Side-chain recognition between an antibody Fv and a MoaF-related protein

The target is a MoaF-related domain-containing protein from an uncultured Porphyromonas species, and the sequence shown may be one domain of it. Its binding site combines aromatic and charged residues on strands with neighbouring loops, including the stretch near the C-terminus.

Target sequence: MQASDTTLVGKRLYLSFEGNTSVVEYLSHQQLYWFSKDSIHGEKEGRDTYNALHIEPHVFFVNWVERDGTTVSQILDLRERTCQAFITSNVYSVKKNARVTATLCGKITHIEDSVHLLFE

Starting Fv: VH: EVQLVQSGAEVKKPGESLRISCKGSGYSSSYFLISWVRQMPGKGLEWMGRILVDDGETNYSPSFQGHVTLSADKSISTAYLQWSSLKASDTAIYYCARVRTPLKYAMSSWGQGTLVTVSS VL: DIQMTQSPSSLSASVGDRVTITCRASQSIRNYLNWYQQKPGKAPKLLIYAADKLQSGVPSRFSGRLSGTDFTLTISSLQPEDFATYYCQQSYKLPWTFGQGTKVEIK

Numbering is sequential along each chain and follows no antibody convention. Binder residues carry the prefix VH or VL, and residues without one belong to the target. The target's strands supply R12, Y14, V23, E25, Y33, F35, E45 to R47, E112 and D113, while its loops supply L27, R67 and S114 to F119.

Every complex described here is a computed model, and every binding outcome is a prediction drawn from such models, not a measurement. Each step makes one or two replacements in the parent sequence, meaning the best design so far, and is judged against it. Replacements are carried forward only when they improve on it.

1. VH K104->H, in CDR-H3, makes the Fv less likely to bind, by the model. The lysine forms a salt bridge with target E112, whereas the histidine only grazes Y14. Histidine is shorter and mostly uncharged at neutral pH, so it probably lacks both the reach and the charge to pair with this carboxylate.

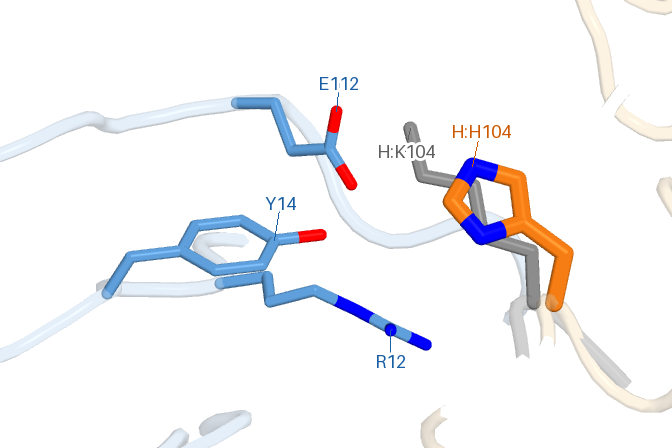
VH K104->H beside target R12, Y14 and E112, with the old side chain in gray, the new one in orange and target residues in blue. Here and below, any dashes link polar atoms that lie close in one sampled model; the discussion ignores those that don't recur across predictions.

2. With VH Y105->W, also in CDR-H3, the modelled interface deteriorates sharply. The tyrosine hydrogen-bonds to target E25 and rests against L118. The variant cannot be placed reliably on the target, so its contacts are unknown. Tryptophan stays aromatic, but it lacks the hydroxyl, and its wider ring system may fit poorly here.

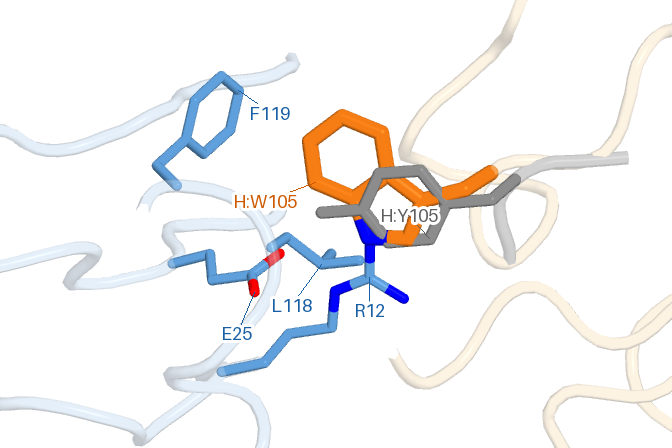
VH Y105->W with target R12, E25, L118 and F119.

3. VH L52->E in CDR-H2 and VL K93->E in CDR-L3 are together expected to hurt greatly. In the parent sequence, the leucine just brushes target R47 and the lysine has no consistent partner. The variant finds no dependable binding arrangement. Added negative charge may be unwelcome at a site rich in glutamates, but such sparse contacts do not establish a cause.

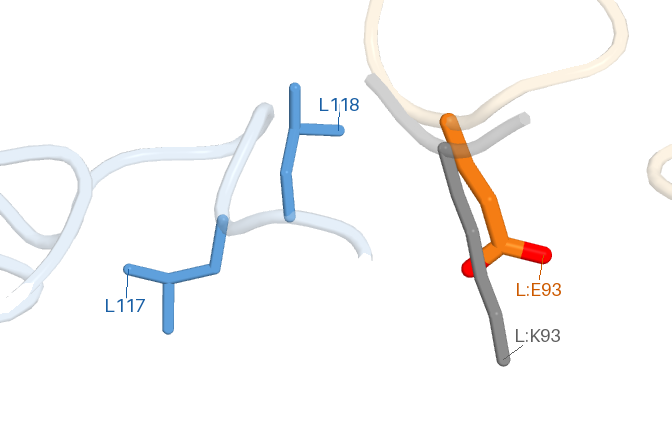
VL K93->E with target L117 and L118.

4. VL R30->S, in CDR-L1, is expected to hurt. The arginine donates a hydrogen bond to the backbone of target D113, while the serine keeps no lasting contact. Length is the likely issue: serine can also donate a hydrogen bond, but only to a partner close to its own main chain.

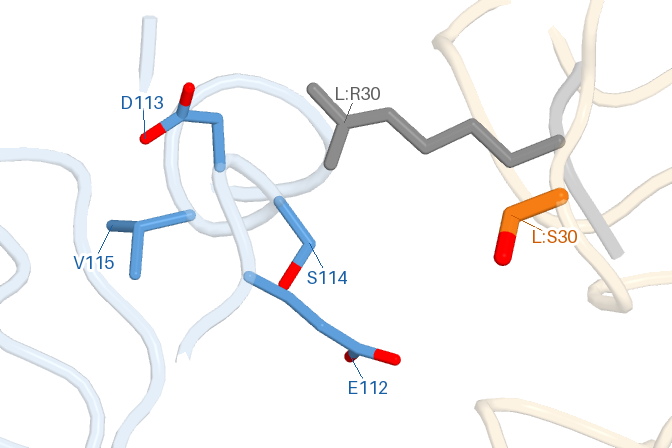
VL R30->S beside target E112, D113, S114 and V115.

5. Combining VH Y105->V with VL Y92->V, in CDR-L3, leaves the Fv far less likely to bind, by the model. The VH tyrosine engages target E25 and L118, and the VL tyrosine lightly touches L117. With the valines, no trustworthy complex emerges. A short, nonpolar side chain cannot reproduce the bond to E25, although this step does not separate the two replacements.

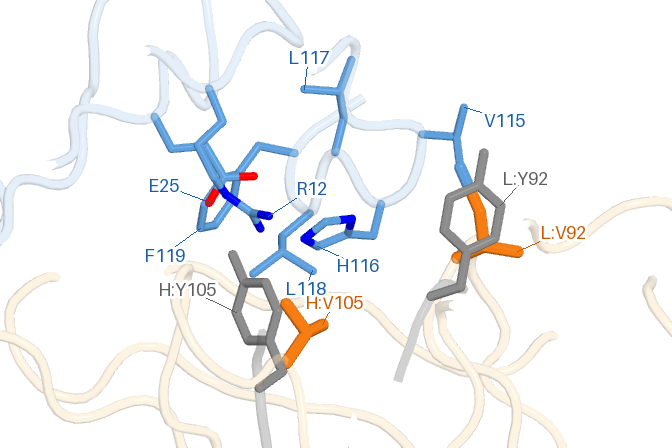
VH Y105->V and VL Y92->V with target R12, E25 and V115 to F119.

6. After VH V99->L, in CDR-H3, the modelled interface deteriorates severely. The valine has no regular contact with the target, and the variant's position is uncertain, so contacts do not explain the result. One possibility is that the compact, beta-branched valine helps shape the loop that presents its neighbours to the target.

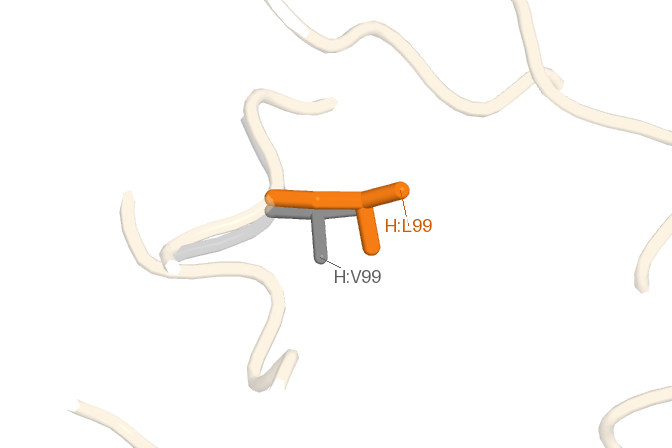
VH V99->L, with no target residue near enough to be drawn.

7. The CDR-H1 pair VH S29->V and VH Y31->I is expected to hurt badly. The serine hydrogen-bonds to the backbone of target E45, and the tyrosine lies against Y33, E45, G46 and R47. The variant has no well-defined placement. Valine cannot make the side-chain hydrogen bond and isoleucine lacks a flat ring, so either loss could be responsible.

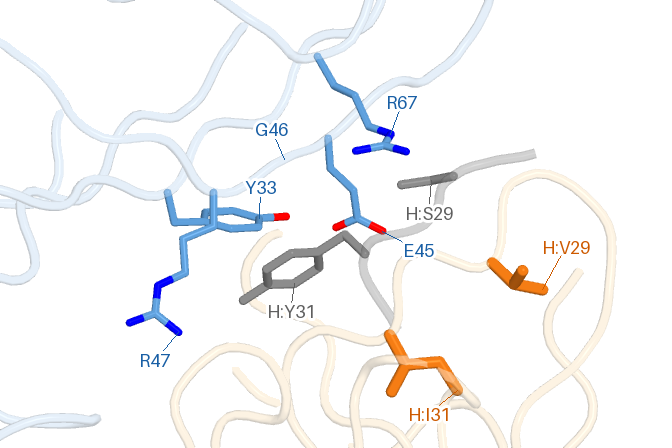
VH S29->V and VH Y31->I with target Y33, E45, G46, R47 and R67.

8. With VH T101->V, in CDR-H3, the modelled interface improves. Valine keeps the threonine's backbone hydrogen bond to target R12 and its packing against Y33, and it also packs against E25. Next door, the backbone of VH P102 gains a hydrogen bond to R12. Exchanging a hydroxyl for a methyl preserves the branched shape and plausibly suits a position where the side chain mainly fills space. This replacement enters the parent sequence.

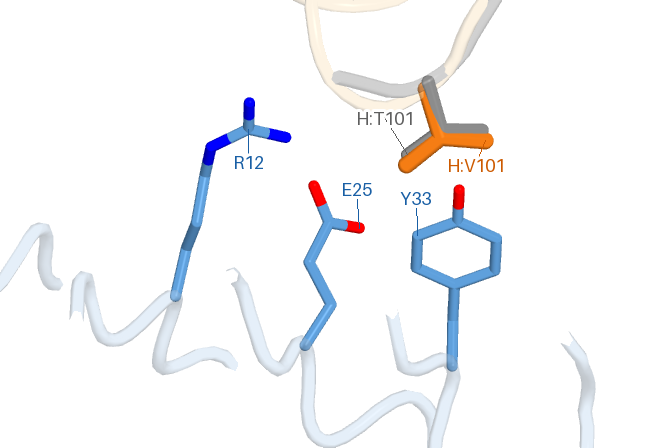
VH T101->V among target R12, E25 and Y33.

9. VH R100->L and VH Y105->F, both in CDR-H3, make the Fv much less likely to bind, by the model. The arginine's salt bridge with target E43 gives way to glancing leucine contacts with F35, E43 and E45. Phenylalanine still meets L118 but loses the tyrosine's hydrogen bond and packing with E25. Elsewhere, VH R98 picks up E43, and VH V101 and VH P102 gain some packing. However, the salt bridges from VH D54 to R67 and from VH E57 to R47 disappear, as does the backbone bond from VH V101 to R12. The gains apparently fail to offset the lost polar interactions, though neither replacement can be blamed alone.

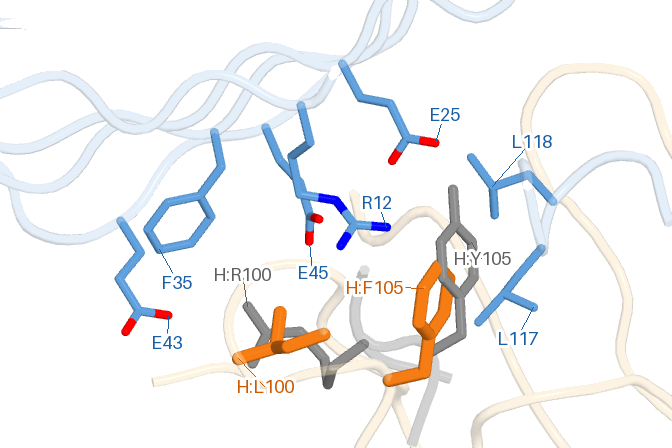
VH R100->L and VH Y105->F with target E25, F35, E43, E45 and L118.

10. VH Y105->W, now made alongside the inherited VH V101, is again expected to hurt greatly. In this parent sequence the tyrosine hydrogen-bonds to target E25 and packs against both E25 and L118. The tryptophan variant settles into no credible complex. The same result in two backgrounds suggests a mismatch between the indole and this position.

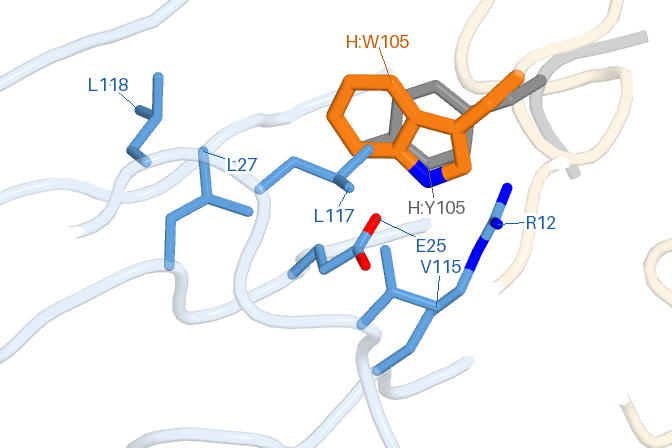
VH Y105->W with target R12, E25, L27, V115, L117 and L118.

11. When VH Y105->G accompanies VL Y32->R, in CDR-L1, the modelled interface deteriorates steeply. Glycine removes the side chain that engages target E25 and L118, and may loosen the loop. The arginine replaces a ring that only skims R12, E112 and V115. The variant's orientation is unresolved, and so is each replacement's share of the loss.

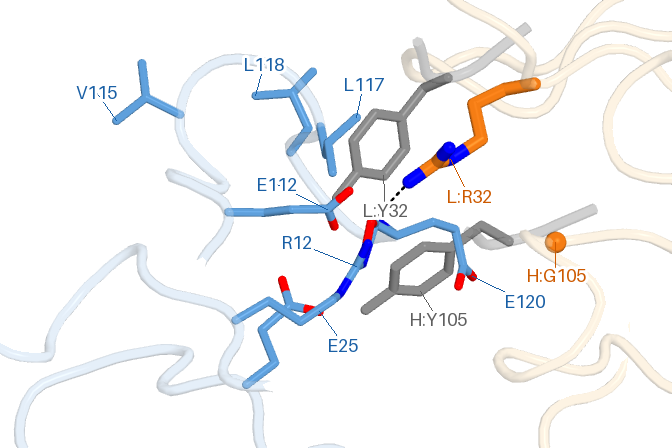
VH Y105->G and VL Y32->R with target R12, E25, E112, V115 and L118.

12. VH S28->Y, in CDR-H1, together with VL R30->Y gives an Fv that is less likely to bind, by the model. Neither residue at the VH position holds a contact with the target. The VL tyrosine gives up the arginine's bond to the D113 backbone and finds no substitute, and VH D54 loses its salt bridge with R67. This agrees with step 4 in suggesting that the VL position needs a long, flexible donor.

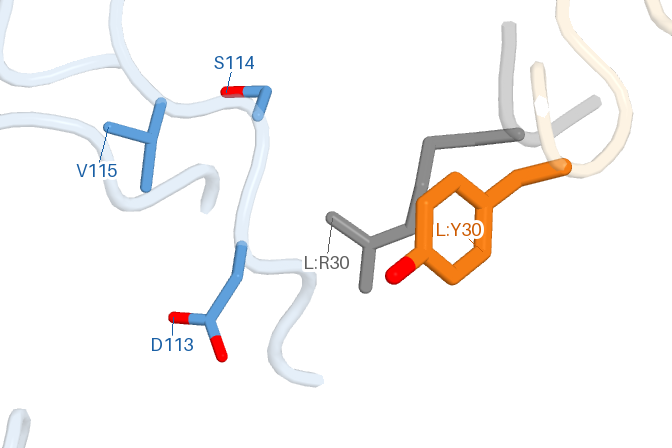
VL R30->Y beside target D113, S114 and V115.

13. VH Y31->S with VH N59->L, in CDR-H2, is expected to hurt severely. The tyrosine covers target Y33 and E45 to R47, whereas the asparagine scarcely reaches L118. No reliable contacts can be read for the variant. Removing the ring looks like the greater loss, but the paired replacement cannot prove it.

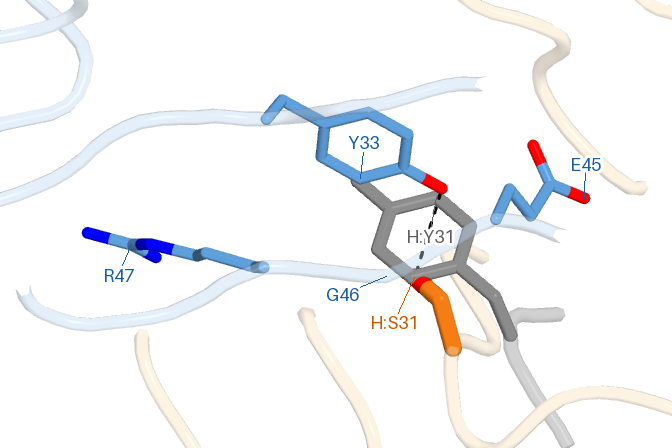
VH Y31->S with target Y33, E45, G46 and R47.

14. VH Y31->D alone makes the Fv far less likely to bind, by the model. The tyrosine's packing against target Y33, E45, G46 and R47 is lost, the aspartate has no stable partner, and the Fv sits differently on the target. Glycine in a strand leaves room for a flat ring to lie close, which may explain why isoleucine, serine and aspartate all appear in much poorer variants. Aspartate may also be repelled by E45.

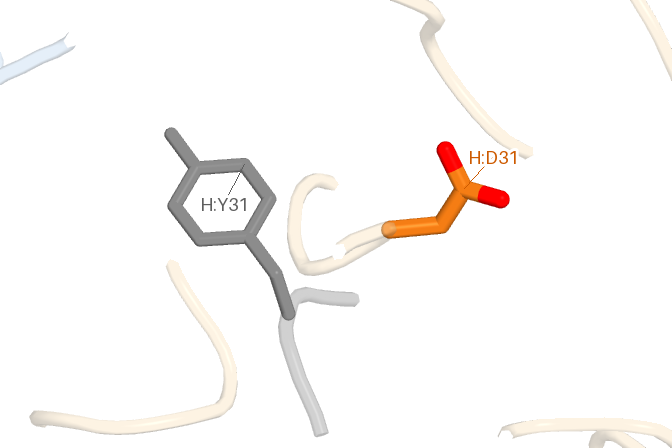
VH Y31->D, with the old binder superimposed on the new pose and no target residue near enough to be drawn.

15. With VH Y105->R, the modelled interface deteriorates. Arginine turns the tyrosine's hydrogen bond with target E25 into a salt bridge, keeps contact with L118 and bonds to the H116 backbone, while VL Y32 gains packing against E112. However, the ring's packing against E25 is lost, along with the VH D54 salt bridge to R67 and the VH P102 backbone bond to R12. The setback is smaller than with tryptophan, perhaps because arginine still serves both E25 and L118. A new salt bridge has to be weighed against changes across the whole interface.

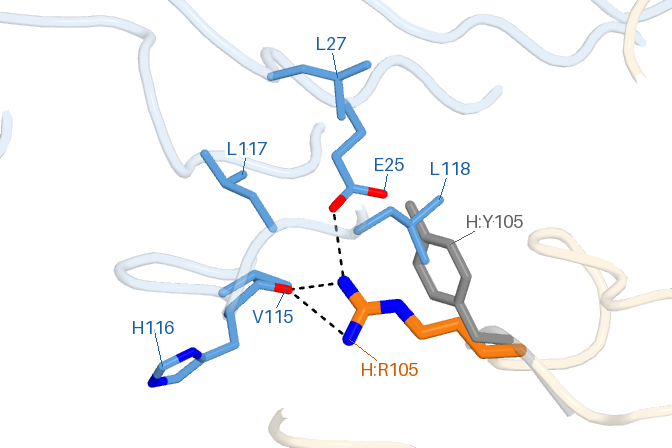
VH Y105->R with target E25, L27 and V115 to L118.

16. VH P102->Y in CDR-H3 and VL S91->N in CDR-L3 are together expected to help greatly. The proline makes a backbone hydrogen bond to target R12 and packs against F35. Tyrosine keeps both, adds a backbone hydrogen bond to Y33, and extends the packing to V23 and Y33. The VL serine has no persistent contact, whereas the asparagine packs against H116 and bonds to it through its own backbone. VH E57 loses its salt bridge with R47. Fuller coverage of the hydrophobic strand surface and a new hold on the C-terminal loop probably outweigh that loss, although their contributions cannot be separated. Both replacements enter the parent sequence.

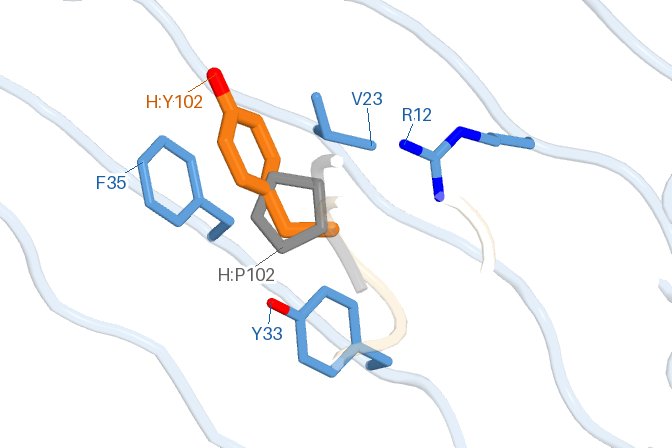
VH P102->Y among target R12, V23, Y33 and F35.

17. VH R100->K leaves the Fv less likely to bind, by the model. In this parent sequence the arginine forms a salt bridge with target E45, which the lysine hardly touches. VH Y31 gains packing against L27, but VH Y105 loses its packing against L118. Charge alone seems insufficient, and arginine's longer reach and broad guanidinium group probably matter too.

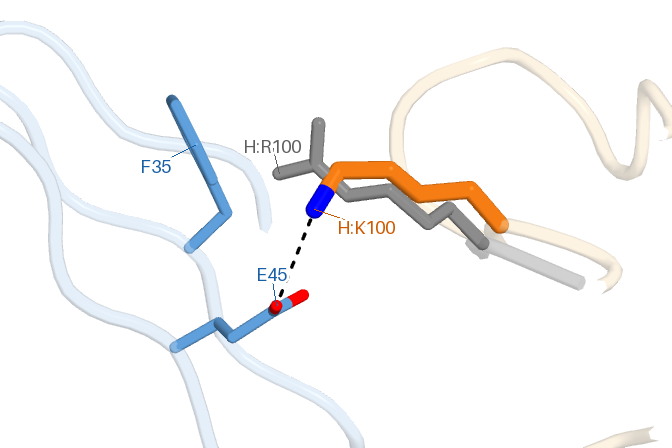
VH R100->K beside target F35 and E45.

The best design is the product of step 16, which carries VH T101->V, VH P102->Y and VL S91->N. By the model, it is far more likely to bind than the starting Fv, and its interface is predicted with confidence.

Final Fv: VH: EVQLVQSGAEVKKPGESLRISCKGSGYSSSYFLISWVRQMPGKGLEWMGRILVDDGETNYSPSFQGHVTLSADKSISTAYLQWSSLKASDTAIYYCARVRVYLKYAMSSWGQGTLVTVSS VL: DIQMTQSPSSLSASVGDRVTITCRASQSIRNYLNWYQQKPGKAPKLLIYAADKLQSGVPSRFSGRLSGTDFTLTISSLQPEDFATYYCQQNYKLPWTFGQGTKVEIK

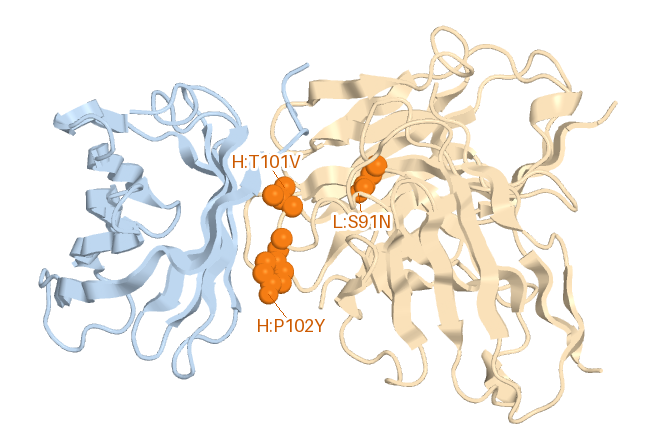
The whole final complex, with the target in pale blue, the binder in pale orange and the side chains that differ from the start as orange spheres.

Against this target, the predictions favor an interface centred on CDR-H3, with well-fitted aromatic rings. VH Y105 offers a hydroxyl to E25 and a ring to H116 and L118, while VH Y31, from CDR-H1, covers Y33, G46 and R47. The small, nonpolar VH V101 packs against E25 and Y33. VH Y102, over V23, Y33 and F35, and VL N91, against H116, are favored as a pair. The backbones of VH V101 and VH Y102 hold R12.

Around these residues, the predictions favor long, basic side chains: VH R100 for E45, VH K104 for E112 and VL R30 for the D113 backbone. Salt bridges from VH R98 to E45 and VH D55 to R47, and the hydrogen bond from VH S29 to the E45 backbone, are also present, though none is tested alone. The models argue against shortening the basic side chains, exchanging VH Y31 or VH Y105 and, more tentatively, adding glutamates at the margins. Even conservative replacements call for caution, including at VH V99, which has no steady contact with the target and is still better left as valine than changed to leucine.